Editing a nanobody against an Actinomycetes N-acetyltransferase

Target, an N-acetyltransferase from Actinomycetes: MTSQGTEESGTSDVSVTNDEAGQQYTASLDGESVGTAAYERSGDSIVFTHTVVEPAAEGRGVGSALVRHALDEAREQQLTVVPKCQFVAAYIERHPEYQDLTN

Starting nanobody, numbered sequentially along the chain: QVQLVESGGGLVQAGGSLRLSCGASGTFTIVLTFGWYRQASGKQRELVASIDYLGLPDYADSVKGRFTISRDNAKNTVYLQMNSLKPEDTAVYYCKALVLGIDGEFEYWGQGTQVTVSS

Predicted structure:
């Protein structure tokens, strides 16, 4: 599954919302929660701690959708990203457009 | 797809020792965390020990000093050395792995291995 970062008719059905009360982004497929990206706010920083995806949803682009959405919002809010989560760190390494967020 | 295969369970006398192993295979970048859980008949599954990819362990109070968790990252294998076994340690022991995949982090479970400690 390829994450696109924008709305597309076709292969990406992953919906992401920010559950601010729970301090996590939540991904849904067909109305079912299939993954989360947990965070902690620290001043002007957002620390991503966990990205957990249901194994049954593997290969559907869930982790990428979570991280892309969260990083786009962090940029809009001018937050510095601290990727304690290994998946988020690896995502940023592979997607240079987000690397400036970690400085 | 990741598979976890436990081994090393069995019947042992109280005061004895067993070593459990769990190997992870399949498609993943790394196993971030291994854990051992156990479930005694009629009880809820409980954490026994966990170990992160840096080798830092965490133990349930009931097993501290008697059990040692370790891992071999080259073999993607976790071990649980169980010493000074007591009848209350009797349970099915399950391996859990949190793996880093291409599309997220995923939790997988083994099918379990029986440990029986007789008095």
């Amino acid at each position: 599954m390829t994450s696109q970062g924008t709305e597309e008719s076709g292969t990406s059905d992953v919906s992401v919302t920010n559950d601010e009360a729970g301090q996590q982004y939540t991904a849904s497929l067909d109305g079912e929660s299939v993954g989360t990206a947990a965070y902690e706010r620290s001043g002007d920083s957002i620390v991503f701690t966990h990205t957990v995806v249901e194994p049954a949803a593997e290969g559907r682009g869930v982790g990428s959708a979570l991280v892309r959405h969260a990083l786009d919002e962090a940029r809009e809010q001018q937050l510095t990203v601290v990727p304690k989560c290994q998946f988020v760190a690896a995502y940023i390494e592979r997607h240079p457009e987000y690397q400036d967020l970690t400085n | 797809q990741v598979q976890l295969v436990e081994s090393g369970g069995g019947l042992v006398q109280a005061g004895g020792s067993l070593r459990l192993s769990c190997g992870a295979s399949g498609t993943f970048t790394i196993v971030l965390t291994f854990g051992w859980y156990r479930q005694a008949s009629g009880k809820q599954r409980e954490l026994v020990a966990s170990i992160d990819y840096l080798g830092l362990p965490d133990y349930a109070d009931s097993v501290k000093g008697r059990f040692t968790i370790s891992r071999d990252n080259a073999k993607n294998t976790v071990y649980l050395q169980m010493n000074s076994l007591k009848p209350e340690d009797t349970a099915v022991y399950y391996c859990k792995a949190l793996v880093l995949g291409i599309d997220g982090e995923f939790e997988y479970w083994g099918q379990g291995t029986q440990v029986t400690v007789s008095s």

All structures and binding outcomes here are computed predictions, not measurements.

1. If we swap in G101Y, D103G and G104R, does the binder hold the target any differently? All three lie in its third binding loop, CDR3, with no contacts to assign because the starting design has no reliable placement on the target. Prediction: yes, it loses hold. The variant cannot be placed either, so contacts offer no explanation. The starting sequence remains the working design.

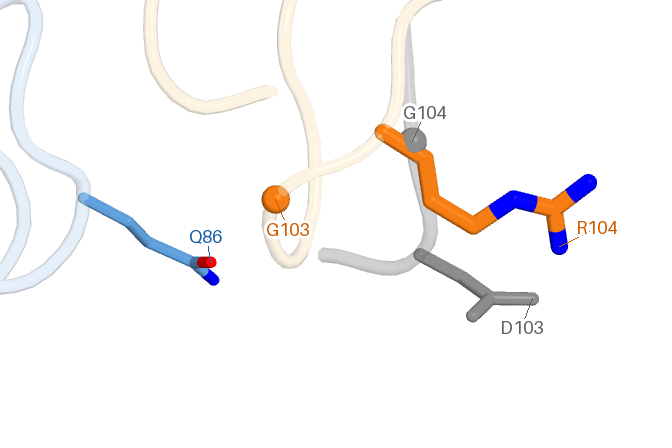
Binder edits D103G and G104R near target Q86, with the old binder overlaid on the new pose, old side chains gray, new ones orange and target residues blue. Here and below, any dashes link polar atoms that lie close in one sampled model; the text follows the consensus of the predictions, so the two can differ.

2. If we introduce D103M and E107K, should we expect the binder to improve? Two acidic CDR3 residues without known partners become hydrophobic and basic, respectively. Prediction: no, expect a decline. The binding position remains uncertain, and neither edit is kept.

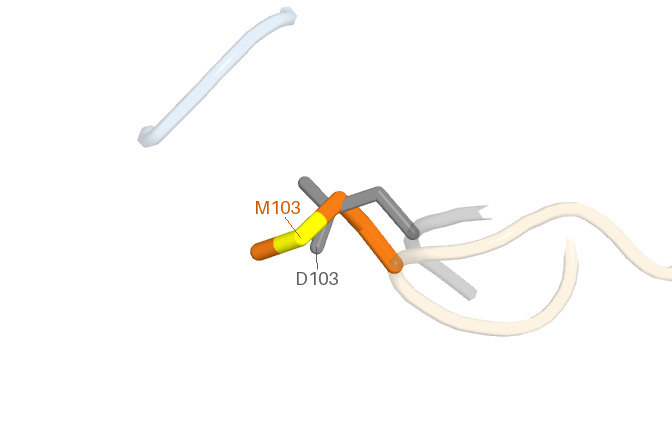
Binder edit D103M, with the old binder overlaid on the new pose and no target residue close enough to draw.

3. Should we expect G104F and E105Y to boost binding? They put aromatic rings in place of a flexible glycine and a glutamate in CDR3, neither with established contacts. Prediction: no, a decline is likely. The added surface yields no dependable docking, and the working design stays.

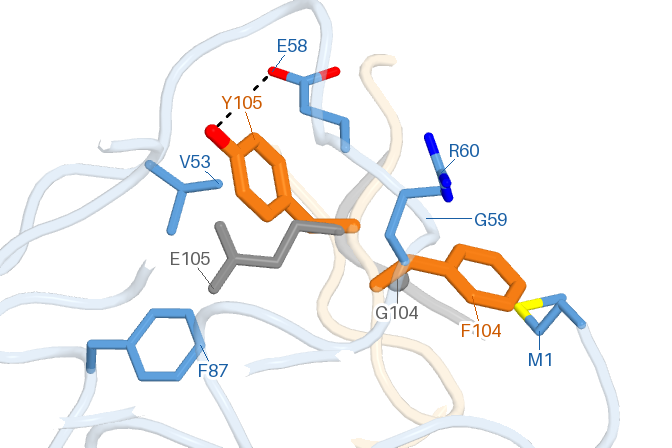
Binder edits G104F and E105Y with target M1, V53, E58, G59, R60 and F87, the old binder overlaid on the new pose.

4. Is the variant with D103E and F106I predicted to be the better binder? In the still unplaced CDR3, one edit lengthens an acid and the other trades a ring for a branched side chain. Prediction: no, it is worse. Without a trustworthy complex the cause stays open, and both edits are dropped.

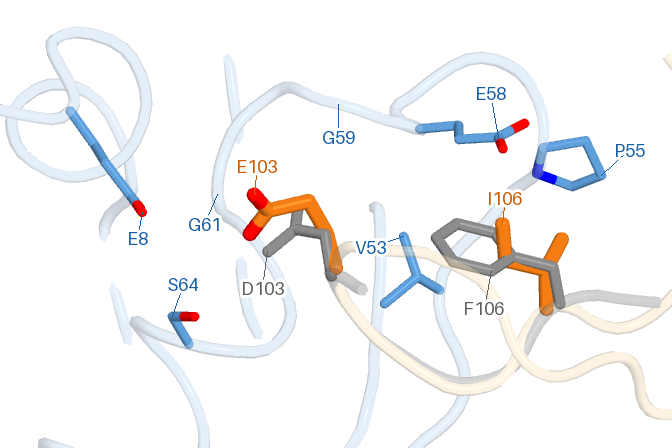
Binder edits D103E and F106I with target E8, V53, P55, E58, G59, G61 and S64.

5. Relative to the working design, is the L100V variant a tighter or a looser binder? This edit shortens a hydrophobic CDR3 side chain whose partners are undetermined. Prediction: looser. Because the edit stands alone, it shows a preference for leucine, which stays. Valine's shorter reach may matter, but neither design is placed well enough to tell.

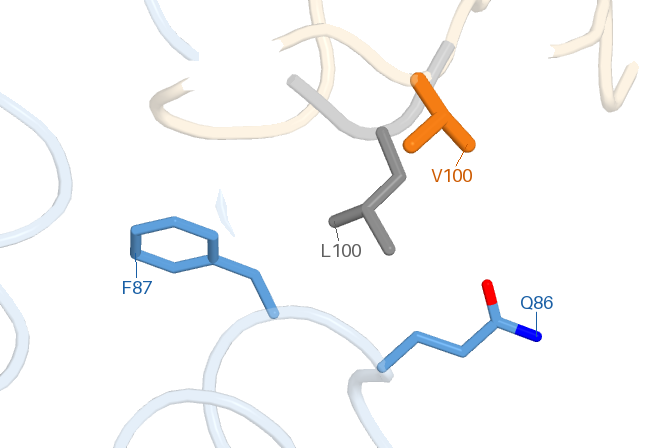
Binder edit L100V with target Q86 and F87.

6. If we swap in G101R, G104S and Y108F, does the binder's hold change? Two CDR3 glycines gain side chains and a tyrosine loses its hydroxyl; none has a defined contact beforehand. Prediction: yes, the hold weakens. The loop may need its glycines' flexibility, though the variant's docking is too uncertain to support that guess. The edits are discarded.

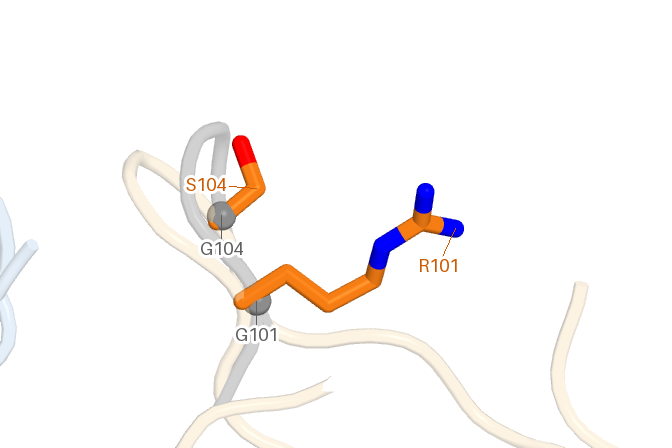
Binder edits G101R and G104S, with the old binder overlaid on the new pose and no target residue within drawing range.

7. If we introduce D103K and E105T, should the binder improve? They reverse one negative charge in CDR3 and remove another, again at positions without known partners. Prediction: no, expect a decline. No credible interface emerges to explain it, and the starting sequence is still the working design.

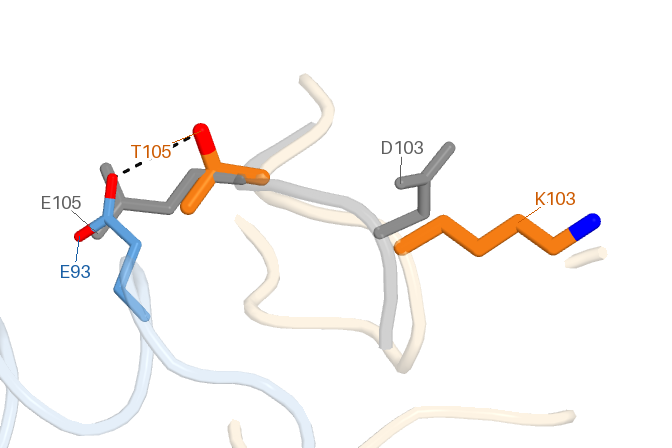
Binder edits D103K and E105T with target E93, the old binder overlaid on the new pose.

8. Should we expect E107H to boost binding? A CDR3 glutamate with no assignable contacts becomes a mostly neutral histidine. Prediction: yes, a boost is likely. The binder now takes a definite position, although H107 only grazes target V52 and P55. Such light contact hardly explains the gain. Removing a negative charge near target E54 and E58 may help, though E107K also removed it in step 2 and fared worse alongside D103M. E107H enters the working design.

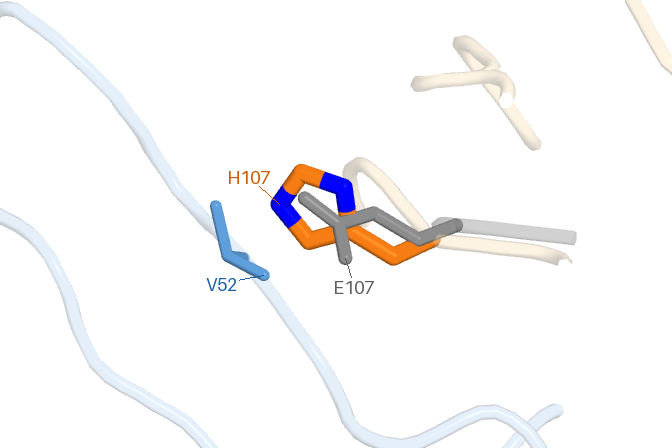
Binder edit E107H with target V52.

9. Is the variant with E105L and Y108M predicted to bind better? In CDR3, E105 makes backbone hydrogen bonds with target strand residues T51 and V53, while its side chain rests against T51 and bonds to that residue's backbone. Binder Y108 lies against target P55 and hydrogen-bonds to E58. Prediction: no, it is far worse. The binder loses its defined position, plausibly because neither replacement can reproduce those side-chain hydrogen bonds. Neither edit is kept.

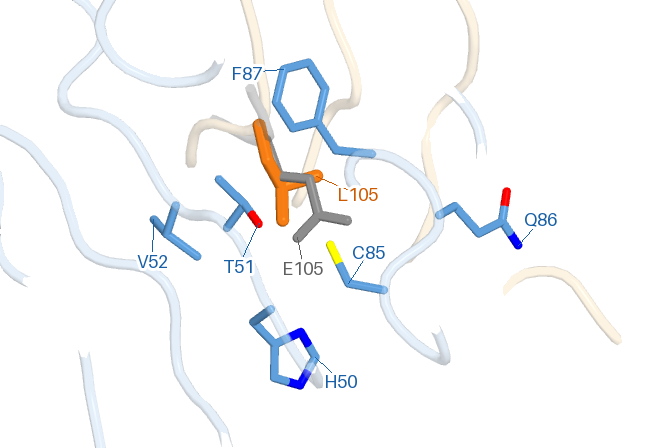
Binder edit E105L with target H50, T51, V52, C85, Q86 and F87, the variant overlaid on the earlier pose.

10. Relative to the working design, do P57T and E105Q make a tighter or a looser binder? Binder P57, in CDR2, has no consistent target contact, while E105 pairs with target T51 and V53. Prediction: tighter. Binder T57 is equally uninvolved, and Q105 keeps the same contacts as the glutamate. Glutamine may preserve the hydrogen bonding without the cost of burying a charge, but the contacts do not explain the gain, and the edits are not tested separately. Both are carried forward.

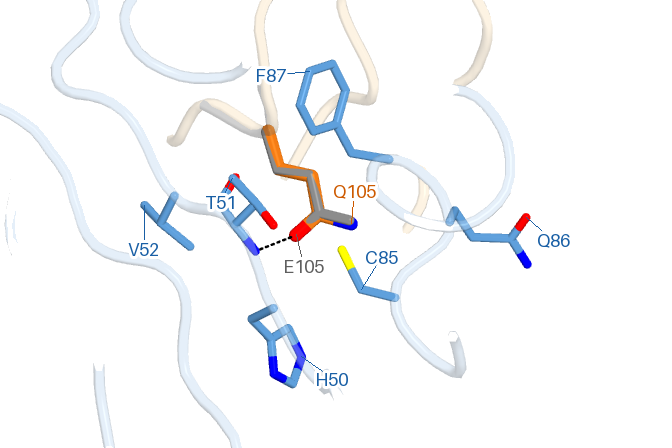
Binder edit E105Q with target H50, T51, V52, C85, Q86 and F87.

11. If we swap in D103T and F106Y, does the binder hold on any differently? In CDR3, D103 hydrogen-bonds to the backbone of target G61, V62, G63 and S64, where a loop enters a helix. Binder F106 nestles against target V53, E54, P55 and E58. Prediction: yes, it loses much of its hold. No reliable docking remains. Aspartate suits the exposed backbone NH groups at the start of a helix, a role neutral threonine probably fills poorly; tyrosine's hydroxyl may also crowd the ring's site. Both edits are rejected.

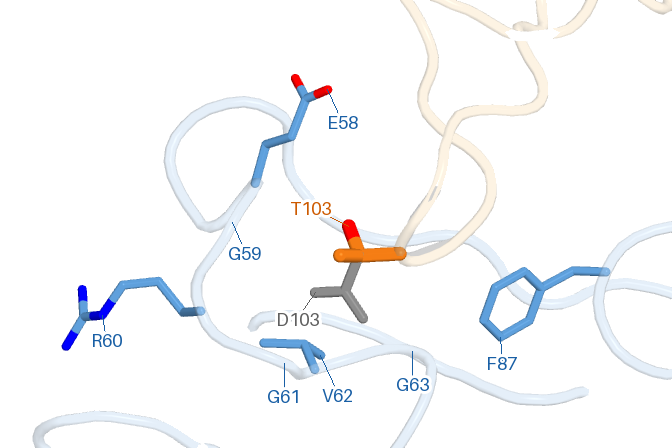
Binder edit D103T with target E58 through G63 and F87, the variant overlaid on the earlier pose.

12. If we introduce T27R and Y108R, should we expect improvement? Binder T27, in CDR1, brushes target E58, while Y108 hydrogen-bonds to that glutamate and leans on target P55. Prediction: no, expect a steep decline. The complex becomes uncertain, although arginines might seem natural partners for an acid. As in step 9, losing the tyrosine ring against proline may be costly, but T27R could contribute. The working design is unchanged.

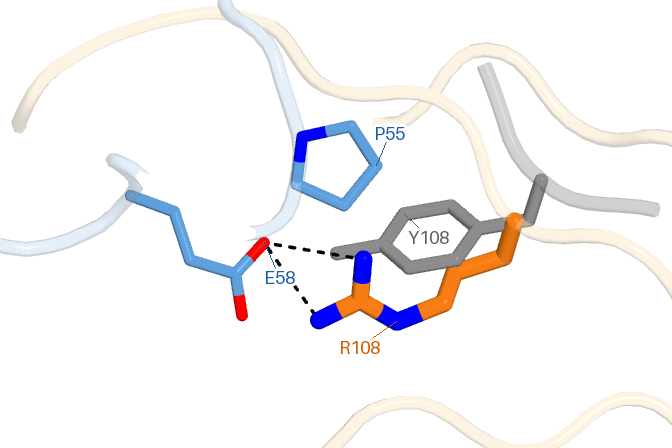
Binder edit Y108R with target P55 and E58.

13. Should we expect Y53L, L98Y and D103S to boost binding? Binder Y53, in CDR2, hydrogen-bonds to target Q86. In CDR3, L98 just reaches target H50, and D103 bonds to the target backbone from G61 to S64. Prediction: no, expect a large decline. The binder no longer has a clear placement. Serine, shorter and uncharged, may fail to cap the helix, though any of the three edits could be responsible. None is kept.

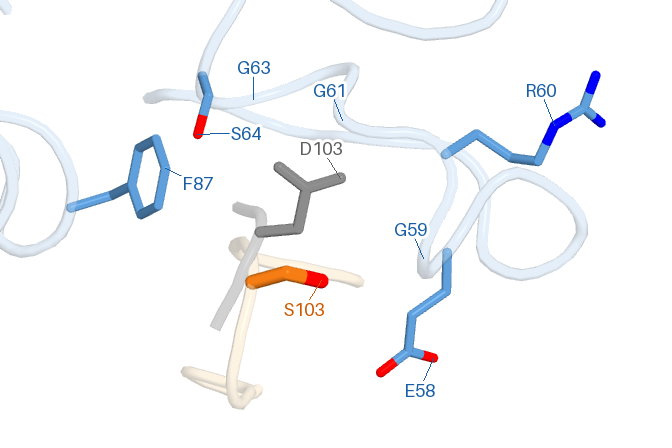
Binder edit D103S with target E58 through G61, G63, S64 and F87, the variant overlaid on the earlier pose.

14. Is the variant with Y53D, L56R and L98F predicted to be the better binder? Binder Y53 bonds to target Q86, its CDR2 neighbor L56 has no lasting contact, and L98 skims target H50. Prediction: yes, far better. Binder F98 now sits against target H50 and V52, while neither D53 nor R56 steadily engages the target. Elsewhere, binder D103 gains close contact with target G63, and binder Q105 with target F87. The phenyl ring plausibly covers the strand more fully than leucine, although the CDR2 edits may share the credit. All three join the working design.

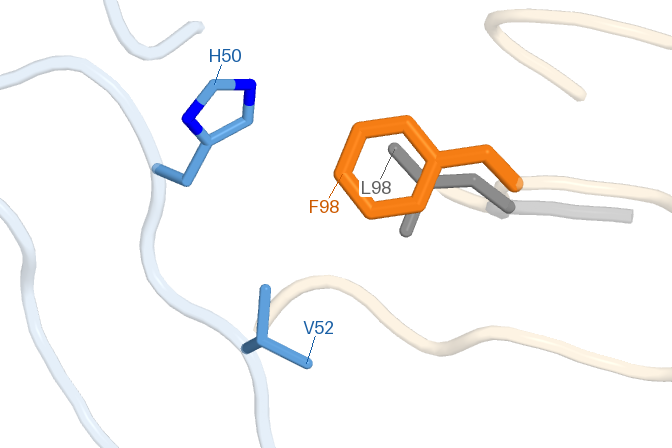
Binder edit L98F with target H50 and V52.

15. Relative to the working design, do F98N and D103E give a tighter or a looser binder? Binder F98 covers target H50 and V52, while D103 bonds to the target backbone from G61 to S64 and to the S64 side chain. Prediction: far looser. The variant has no dependable binding position. Asparagine gives up the ring's hydrophobic surface, and glutamate keeps the charge but may overshoot the helix end. Either could explain the loss, and both are dropped.

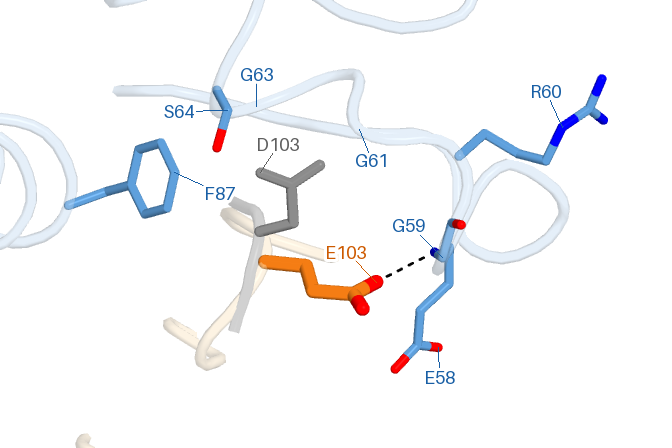
Binder edit D103E with target E58 through G61, G63, S64 and F87.

16. If we swap in D103P, G104S and F106W, does the binder's hold change? In CDR3, D103 caps the target helix, G104 lightly contacts target T51, V53 and F87, and F106 fits against target V53, E54, P55 and E58. Prediction: yes, the hold weakens greatly. The binder can no longer be placed reliably. Proline lacks both the carboxylate and a backbone NH, and the two larger side chains may crowd the loop, but their effects cannot be separated. The working design stays.

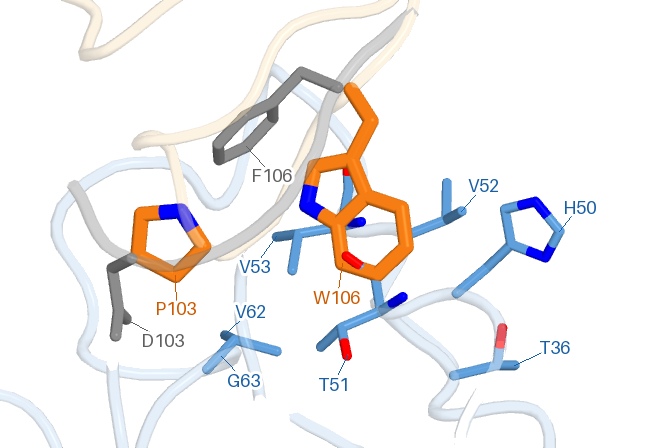
Binder edits D103P and F106W with target T36, H50 through V53, V62 and G63, the variant overlaid on the earlier pose.

The best design overall comes from step 14 and carries Y53D, L56R, P57T, L98F, E105Q and E107H. It is predicted to bind far better than the start, with moderate confidence in the interface.

Final design: QVQLVESGGGLVQAGGSLRLSCGASGTFTIVLTFGWYRQASGKQRELVASIDDLGRTDYADSVKGRFTISRDNAKNTVYLQMNSLKPEDTAVYYCKAFVLGIDGQFHYWGQGTQVTVSS

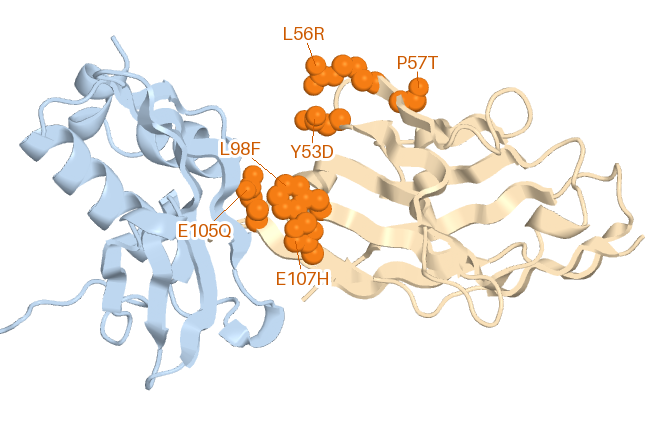
The whole final complex, with the target pale blue, the binder pale orange and side chains that differ from the start as orange spheres.

Against this target, the predictions favor a CDR3 that pairs with the target strand from H50 to V53 and caps the helix following G61. Binder Q105 supplies the pairing with a neutral, hydrogen-bonding side chain, and D103 supplies a short acid for the cap. Aromatic binder residues add packing: F98 on target H50 and V52, F106 on target V53 through P55 and E58, and Y108 on target P55, with a hydrogen bond to E58. Binder L100 covers target Q86 and F87. Outside CDR3, binder L32 meets target Q86 and the backbone of binder Q1 bonds to target E58, though neither position is varied.

Single edits support histidine over glutamate at binder position 107 and leucine over valine at 100. The other preferences rest on combined edits and are less certain. With that caution, the predictions favor keeping a ring at 98 and a polar side chain at 105, and avoiding replacement of binder D103, G104, F106 or Y108, even by close chemical relatives.